Biochemist: The target is an archaeal ParB/Sulfiredoxin domain-containing protein.

Target sequence: MKDLKLETKILFLNELKSHEQVEKNRLEALTKEIKEDGILKKAIAVDAKNLIIIDGHHRVEALKILGYKKVPVCLFNYNSPLIEIYSFDGGKGISKEEVIKAALAGRKFPPRTTKHMVRLDNGSLVHISELEDNVNIPLENLL

Starting nanobody, numbered sequentially: QVQLQESGGGLVQAGGSLRLSCAASGNIDDILYIGWYRQAPGKEREFVAAILFLGLTNYADSVKGRFTISRDNAKNTVYLQMNSLKPEDTAVYYCASNGGEYWGQGTQVTVSS

Backbone model:
């Protein structure tokens, strides 16, 4: 869809704002995986306006643990009505305004609070991670 | 909130060893990992080593084989064993939770030639 996915570029980790807590076991497994791979396979999804992480909180923390300073990001127009937030437990979802307020205030929701979905032109709904670019970037390029 | 307290710094001759400690208190359940960082005068703070909840460790290339990070869960304390110290290791050493969410006050390590 026009103006939804803007560009992919490399940003410093310290420019990004988190809105959701990571899970300890998943973080450790992913950190080991990335270290063994020697590459980062996919860019993370980030809001272009406020640099809020939409998807990729675990990848950001893993890169910090591994001593890297940068990450490839796909920038999205977060205000687009094509981006919808669902809850994983089937309840009423958090609004995009609530996500922005939390991130800017330095507050994080519990894990699995926000499920960012994208409404495609054919009406189907996919997780925003399916729109992240495959970059396969060597970790040494993220120092 | 989390509080971190470093100890064990000091003056040591090149080739010597020191062991740093990082004691954690407060909301310890919020800690995903503990890392050691260091900052030499006039330089940016740099990553040294980290240890995660299940024991995975990672080291900066400059300290691999010389430094060992470990944890005592009963004491909520993380250690950095520094062996074969070089003058280039001279810095203030900081422990931090979750990549810098909370920082200790720092402990000076000075390695004389």
């Amino acid at each position: 869809m026009k103006d939804l996915k803007l560009e992919t570029k490399i940003l410093f980790l310290n420019e990004l704002k988190s809105h959701e807590q990571v899970e300890k076991n998943r973080l450790e497994a992913l950190t080991k995986e990335i270290k063994e791979d020697g590459i980062l396979k996919k860019a993370i999804a980030v809001d272009a306006k406020n640099l809020i992480i939409i998807d990729g909180h675990h990848r950001v923390e893993a890169l910090k643990i591994l001593g890297y300073k940068k990450v490839p990001v796909c920038l999205f127009n977060y205000n687009s009505p094509l981006i919808e937030i669902y809850s994983f437990d089937g309840g009423k979802g958090i609004s995009k305004e609530e996500v922005i307020k939390a991130a800017l205030a330095g507050r994080k929701f519990p894990p699995r609070t926000t499920k960012h979905m994208v409404r495609l032109d054919n009406g189907s709904l996919v997780h925003i991670s399916e729109l992240e670019d495959n970059v396969n970037i060597p970790l040494e390029n993220l120092l | 909130q989390v509080q971190l307290q470093e100890s064990g710094g000091g003056l040591v001759q090149a080739g010597g060893s020191l062991r740093l400690s990082c004691a954690a208190s407060g909301n310890i359940d919020d800690i995903l990992y503990i890392g050691w960082y260091r900052q030499a005068p006039g330089k940016e703070r740099e990553f040294v080593a980290a240890i995660l909840f299940l024991g995975l460790t990672n080291y900066a290339d400059s300290v691999k084989g010389r430094f060992t990070i470990s944890r005592d869960n009963a004491k909520n304390t993380v250690y950095l064993q520094m062996n074969s110290l070089k003058p280039e290791d001279t810095a203030v050493y900081y422990c931090a939770s979750n990549g810098g969410e909370y920082w200790g006050q720092g402990t000076q390590v000075t390695v004389s030639s």

Structural biologist: Every structure and outcome here is predicted, not measured.

Biochemist: How do the binder edits Ile31→Tyr and Leu52→Phe together affect binding?

Structural biologist: Predicted binding suffers badly. In the starting design, our baseline, CDR1's Ile31 grazes target Lys24, while CDR2's Leu52 rests against target Glu28 and Ile65. The variant has no reliable pose, and neither edit can be blamed individually.

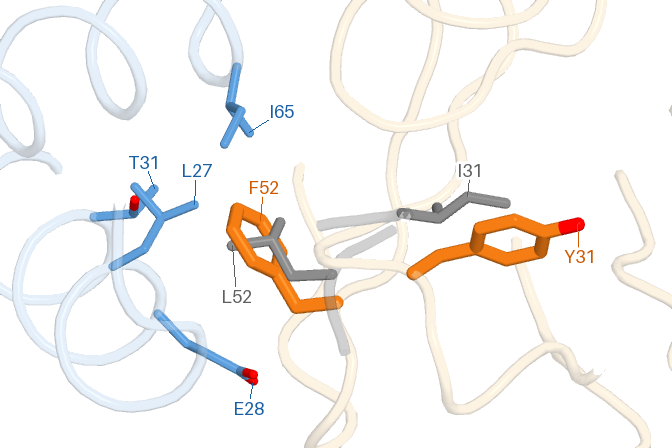
Ile31→Tyr and Leu52→Phe, with old side chains gray, new ones orange, and target Leu27, Glu28, Thr31 and Ile65 blue. Each close-up shows one of several predicted models, with close polar atoms joined by dashes; the text goes by what most predictions agree on, which may be fewer bonds.

Biochemist: Is the Gly55→Tyr design predicted to be the better binder?

Structural biologist: No, it is predicted worse. This CDR2 glycine's backbone hydrogen-bonds to target Glu28, which tyrosine only brushes. Glycine may allow a loop shape that tyrosine resists.

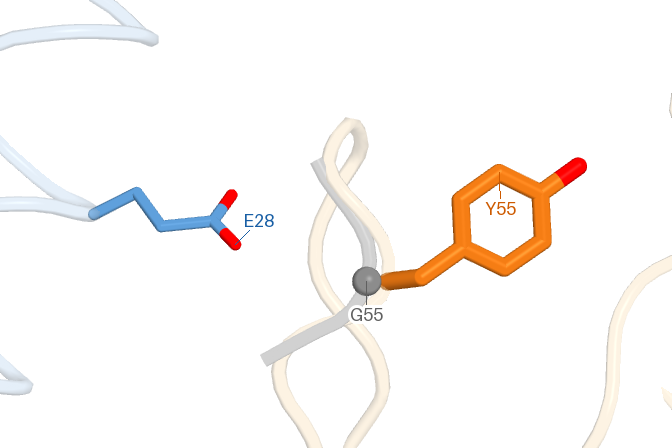
Gly55→Tyr beside target Glu28.

Biochemist: Does pairing Leu52→Phe with Gly55→Ser gain affinity?

Structural biologist: No, predicted affinity falls sharply. Both original residues touch target Glu28, and the variant cannot be placed confidently. The pair may distort CDR2.

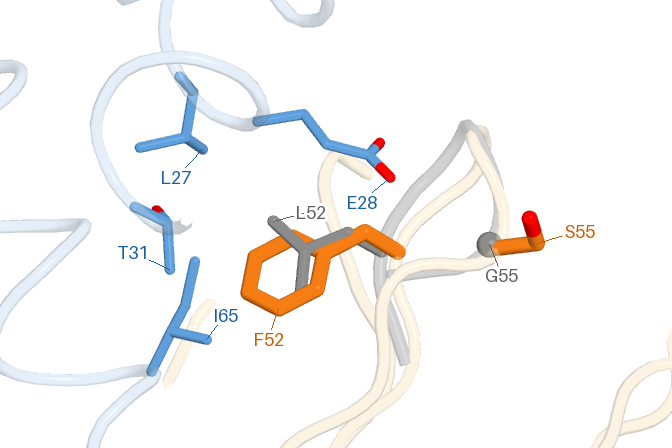
Leu52→Phe and Gly55→Ser overlaid on the baseline pose, near target Glu28, Thr31 and Ile65.

Biochemist: Should Leu54→Ala with Leu56→Arg be avoided?

Structural biologist: Yes, modelled binding drops steeply. Both CDR2 leucines lie against target Glu28 and hydrogen-bond to it through their backbones; Leu56 also meets target Thr31 and Lys32. No convincing complex emerges, perhaps because that packing is lost.

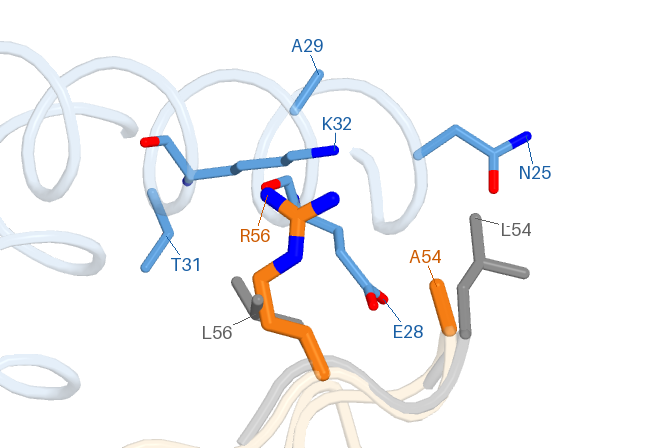
Leu54→Ala and Leu56→Arg overlaid on the baseline pose, near target Glu28, Thr31 and Lys32.

Biochemist: Do Asn58→Arg and Glu101→His reduce affinity?

Structural biologist: Yes, computed affinity decreases greatly, with no dependable pose. CDR2's Asn58 hydrogen-bonds to target Lys35 and the backbone of Ile65 and Leu66, whereas CDR3's Glu101 makes no lasting contact. Arginine might repel that lysine, but this design cannot separate the edits.

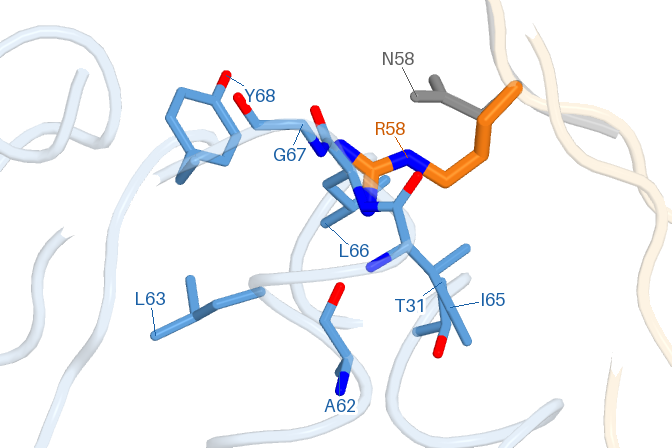
Asn58→Arg overlaid on the baseline pose, near target Ile65, Leu66 and Gly67.

Biochemist: What is the effect of Asn58→Asp?

Structural biologist: It is predicted to be very unfavourable. Aspartate forms a salt bridge with target Lys35 and still touches Leu66, but the backbone hydrogen bonds disappear, and binder Phe47 leaves target Ile65. A negative charge may sit poorly near backbone carbonyls.

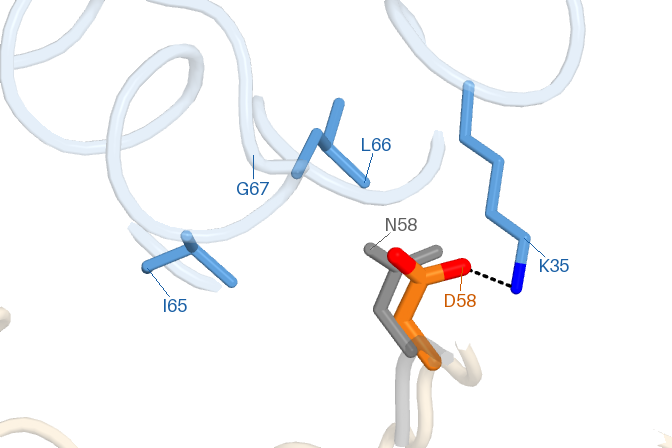
Asn58→Asp with target Lys35, Ile65, Leu66 and Gly67.

Biochemist: Does Leu56→Lys make a better binder?

Structural biologist: No, it is predicted far worse. Leucine lies along the target helix at Glu28, Thr31 and Lys32; lysine yields no trustworthy pose. That patch probably prefers a nonpolar partner for its side chains' hydrocarbon portions.

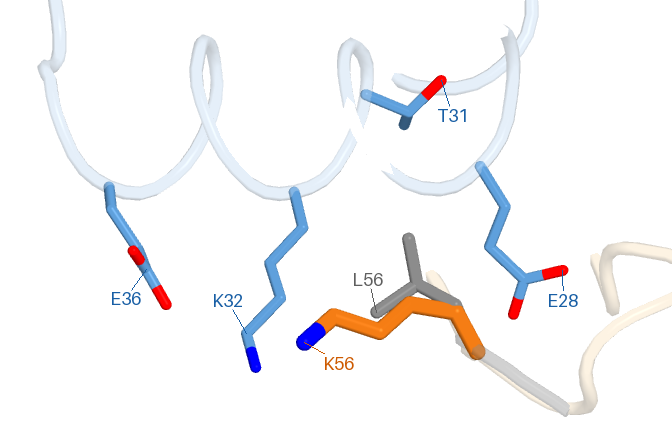
Leu56→Lys overlaid on the baseline pose, near target Glu28, Thr31 and Lys32.

Biochemist: Is Asn58→Ile a gain-of-affinity edit?

Structural biologist: No, predicted affinity is about unchanged, so the baseline stays. Isoleucine leans on target Lys35 and Leu66 without asparagine's hydrogen bonds. Binder Phe47 loses target Ile65 and Gly67, and binder Thr57 loses its backbone bond to Lys35. Nonpolar packing may offset those losses.

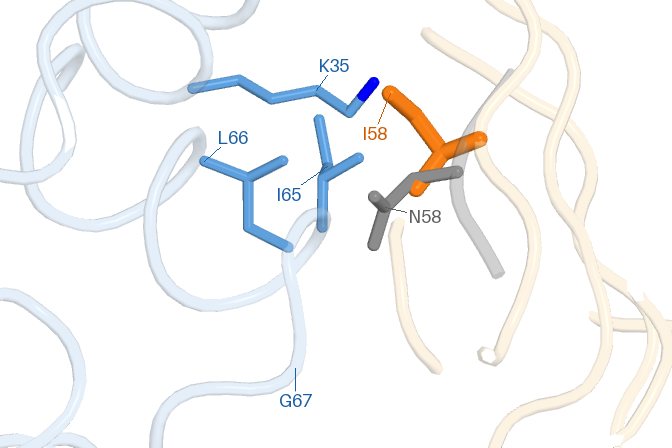
Asn58→Ile with target Lys35, Ile65, Leu66 and Gly67.

Biochemist: Should Leu52→Pro be avoided?

Structural biologist: Yes, expected binding drops heavily. Leucine's contacts with target Glu28 and Ile65 give way to an uncertain pose. Proline has less reach and restricts the backbone, which could reshape CDR2.

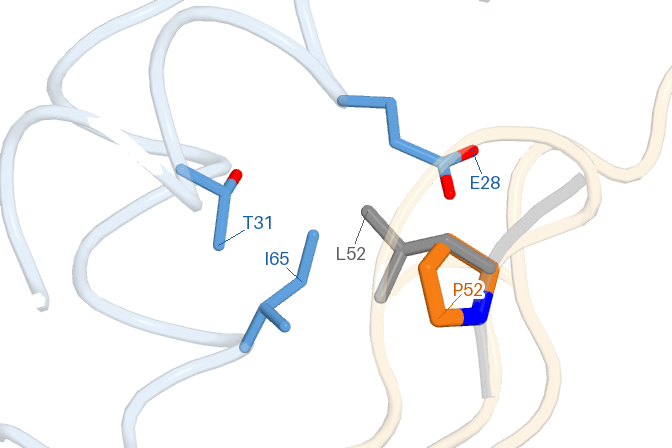
Leu52→Pro overlaid on the baseline pose, near target Glu28, Thr31 and Ile65.

Biochemist: Does Leu52→Phe with Leu56→Ile reduce affinity?

Structural biologist: Yes, modelled affinity decreases greatly. Both leucines contact target Glu28. Their replacements remain hydrophobic, but without a credible pose, the contacts cannot explain the loss.

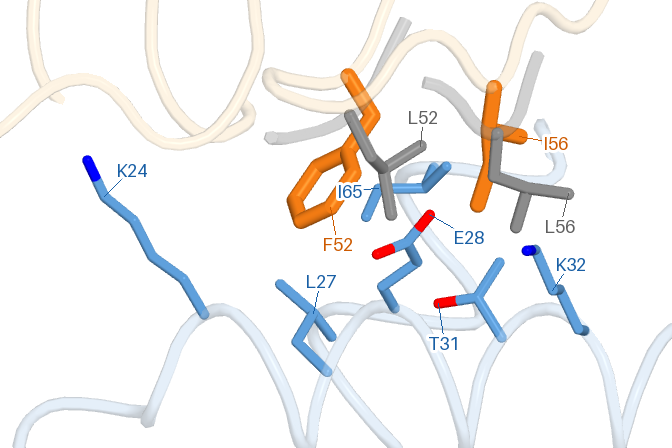
Leu52→Phe and Leu56→Ile with target Glu28, Thr31, Lys32 and Ile65.

Biochemist: How would you characterise Tyr33→Gly?

Structural biologist: As favourable: predicted binding improves, and this becomes the baseline. The CDR1 tyrosine hydrogen-bonds to target Glu61 and touches Ile65; glycine makes no persistent contact. Binder Phe47 shifts from target Ile65 to Leu66, while binder Asn58 gains packing against Lys35 and loses its bond to Ile65's backbone. Removing the ring may let neighbouring residues settle better.

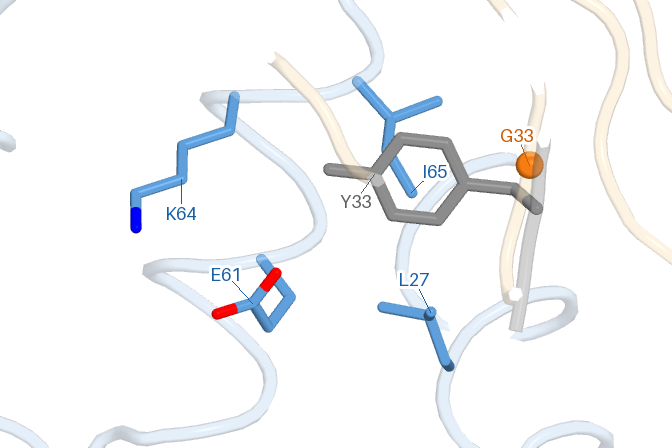
Tyr33→Gly with target Leu27, Glu61, Lys64 and Ile65.

Biochemist: Is the design adding Leu32→Val and Leu52→Arg a better binder?

Structural biologist: No, it is predicted far worse, with no reliable placement. In the baseline, binder Leu32 nestles against target Val22, Lys24 and Leu27, and Leu52 against Glu28, Thr31 and Ile65. Shortening one and charging the other plausibly disrupts this packing.

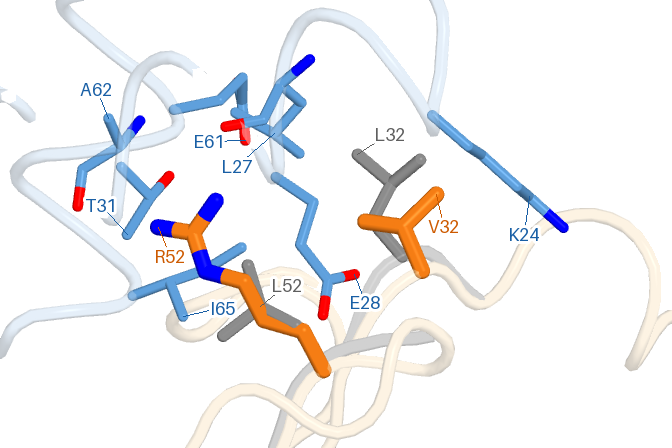
Leu32→Val and Leu52→Arg overlaid on the baseline pose, near target Lys24, Leu27, Glu28 and Ile65.

Biochemist: Does Leu54→Asn gain affinity?

Structural biologist: No, it reduces predicted affinity. Leucine contacts target Asn25 and Glu28, with a backbone hydrogen bond to the latter. The variant binds in a different modelled pose, its asparagine just skimming target Ile94. A larger, less polar side chain may help anchor the loop.

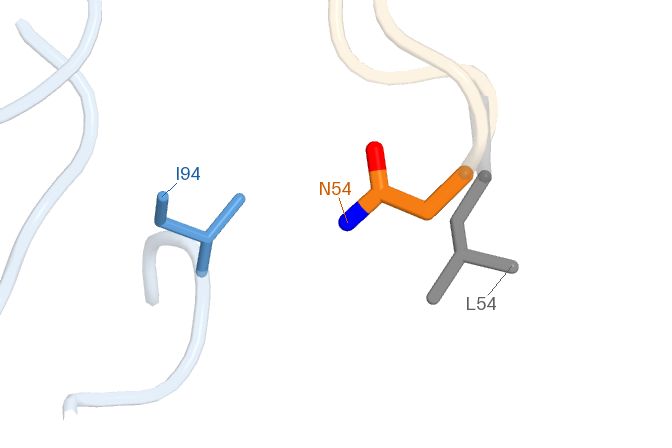
Leu54→Asn near target Ile94, with the old binder overlaid on the new pose.

Biochemist: Should Leu52→Phe alone be avoided?

Structural biologist: No, it boosts predicted binding and joins Gly33 in the baseline. Phenylalanine keeps target Glu28, Thr31 and Ile65 and reaches Leu66, while binder Leu56 gains target Lys35. The ring seems to fill the space between the helices better. Earlier designs containing it carry both Tyr33 and a second edit, so either could account for their losses.

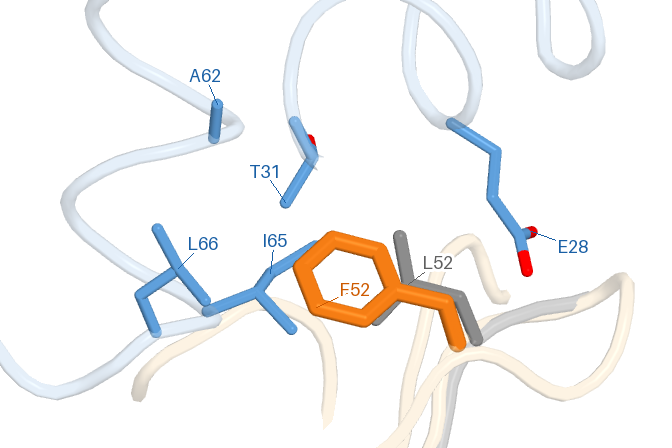
Leu52→Phe with target Glu28, Thr31, Ile65 and Leu66.

Biochemist: Do Leu54→Tyr and Asn58→Leu reduce affinity?

Structural biologist: No, computed affinity increases, and both enter the baseline. Tyr54 keeps leucine's contacts and adds target Lys24. Position 58 gives up target Leu66 and lies against Thr31, Lys32 and Lys35.

Elsewhere, binder Tyr37 gains packing and a hydrogen bond at target Ile65, and binder Phe53's backbone bonds to Glu28. Binder Phe47, Ala50 and Phe52 lose target Gly67, Ile65 and Leu66, respectively. Broader helix coverage may explain the gain, though neither edit can be credited alone.

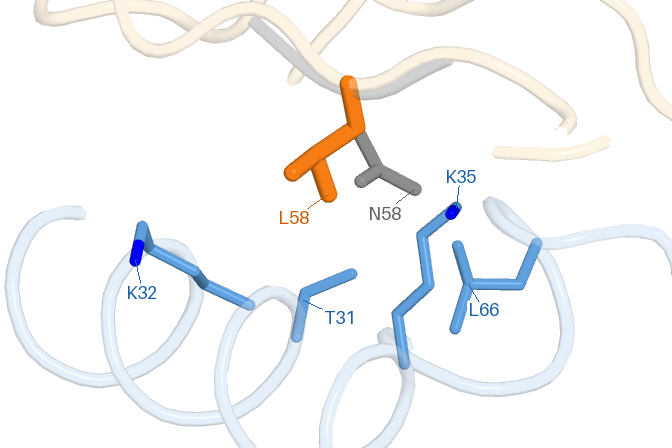
Asn58→Leu near target Thr31, Lys32, Lys35 and Leu66, with the old binder overlaid on the new pose.

Biochemist: Which design is best overall?

Structural biologist: The one carrying Tyr33→Gly, Leu52→Phe, Leu54→Tyr and Asn58→Leu. It is predicted to bind far better than the start, with a confidently modelled interface.

Final sequence: QVQLQESGGGLVQAGGSLRLSCAASGNIDDILGIGWYRQAPGKEREFVAAIFFYGLTLYADSVKGRFTISRDNAKNTVYLQMNSLKPEDTAVYYCASNGGEYWGQGTQVTVSS

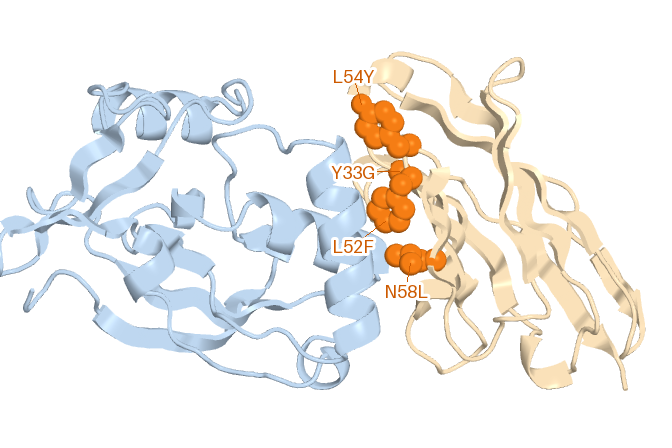
The final complex, with the target pale blue, the binder pale orange and side chains differing from the start as orange spheres.

Biochemist: What does this target want from a binder?

Structural biologist: The predictions favor a hydrophobic and aromatic CDR2, with Phe52 between the target's helices and Tyr54, Leu56 and Leu58 along target Lys24 to Lys35. The backbones of binder residues 53, 54 and 56 hydrogen-bond to target Glu28, and glycine is preferred to tyrosine at both 33 and 55.

Around that core, binder Leu32 covers target Val22 and Leu27, and framework Tyr37 and Phe47 meet target Ile65 and Leu66. Acidic binder residues Glu44 and Asp61 form salt bridges with target Lys69 and Lys35.

The predictions disfavor proline at binder position 52, asparagine at 54, lysine at 56 and aspartate at 58. Despite the target's many charges, they favor meeting its central patch with nonpolar packing and backbone hydrogen bonds.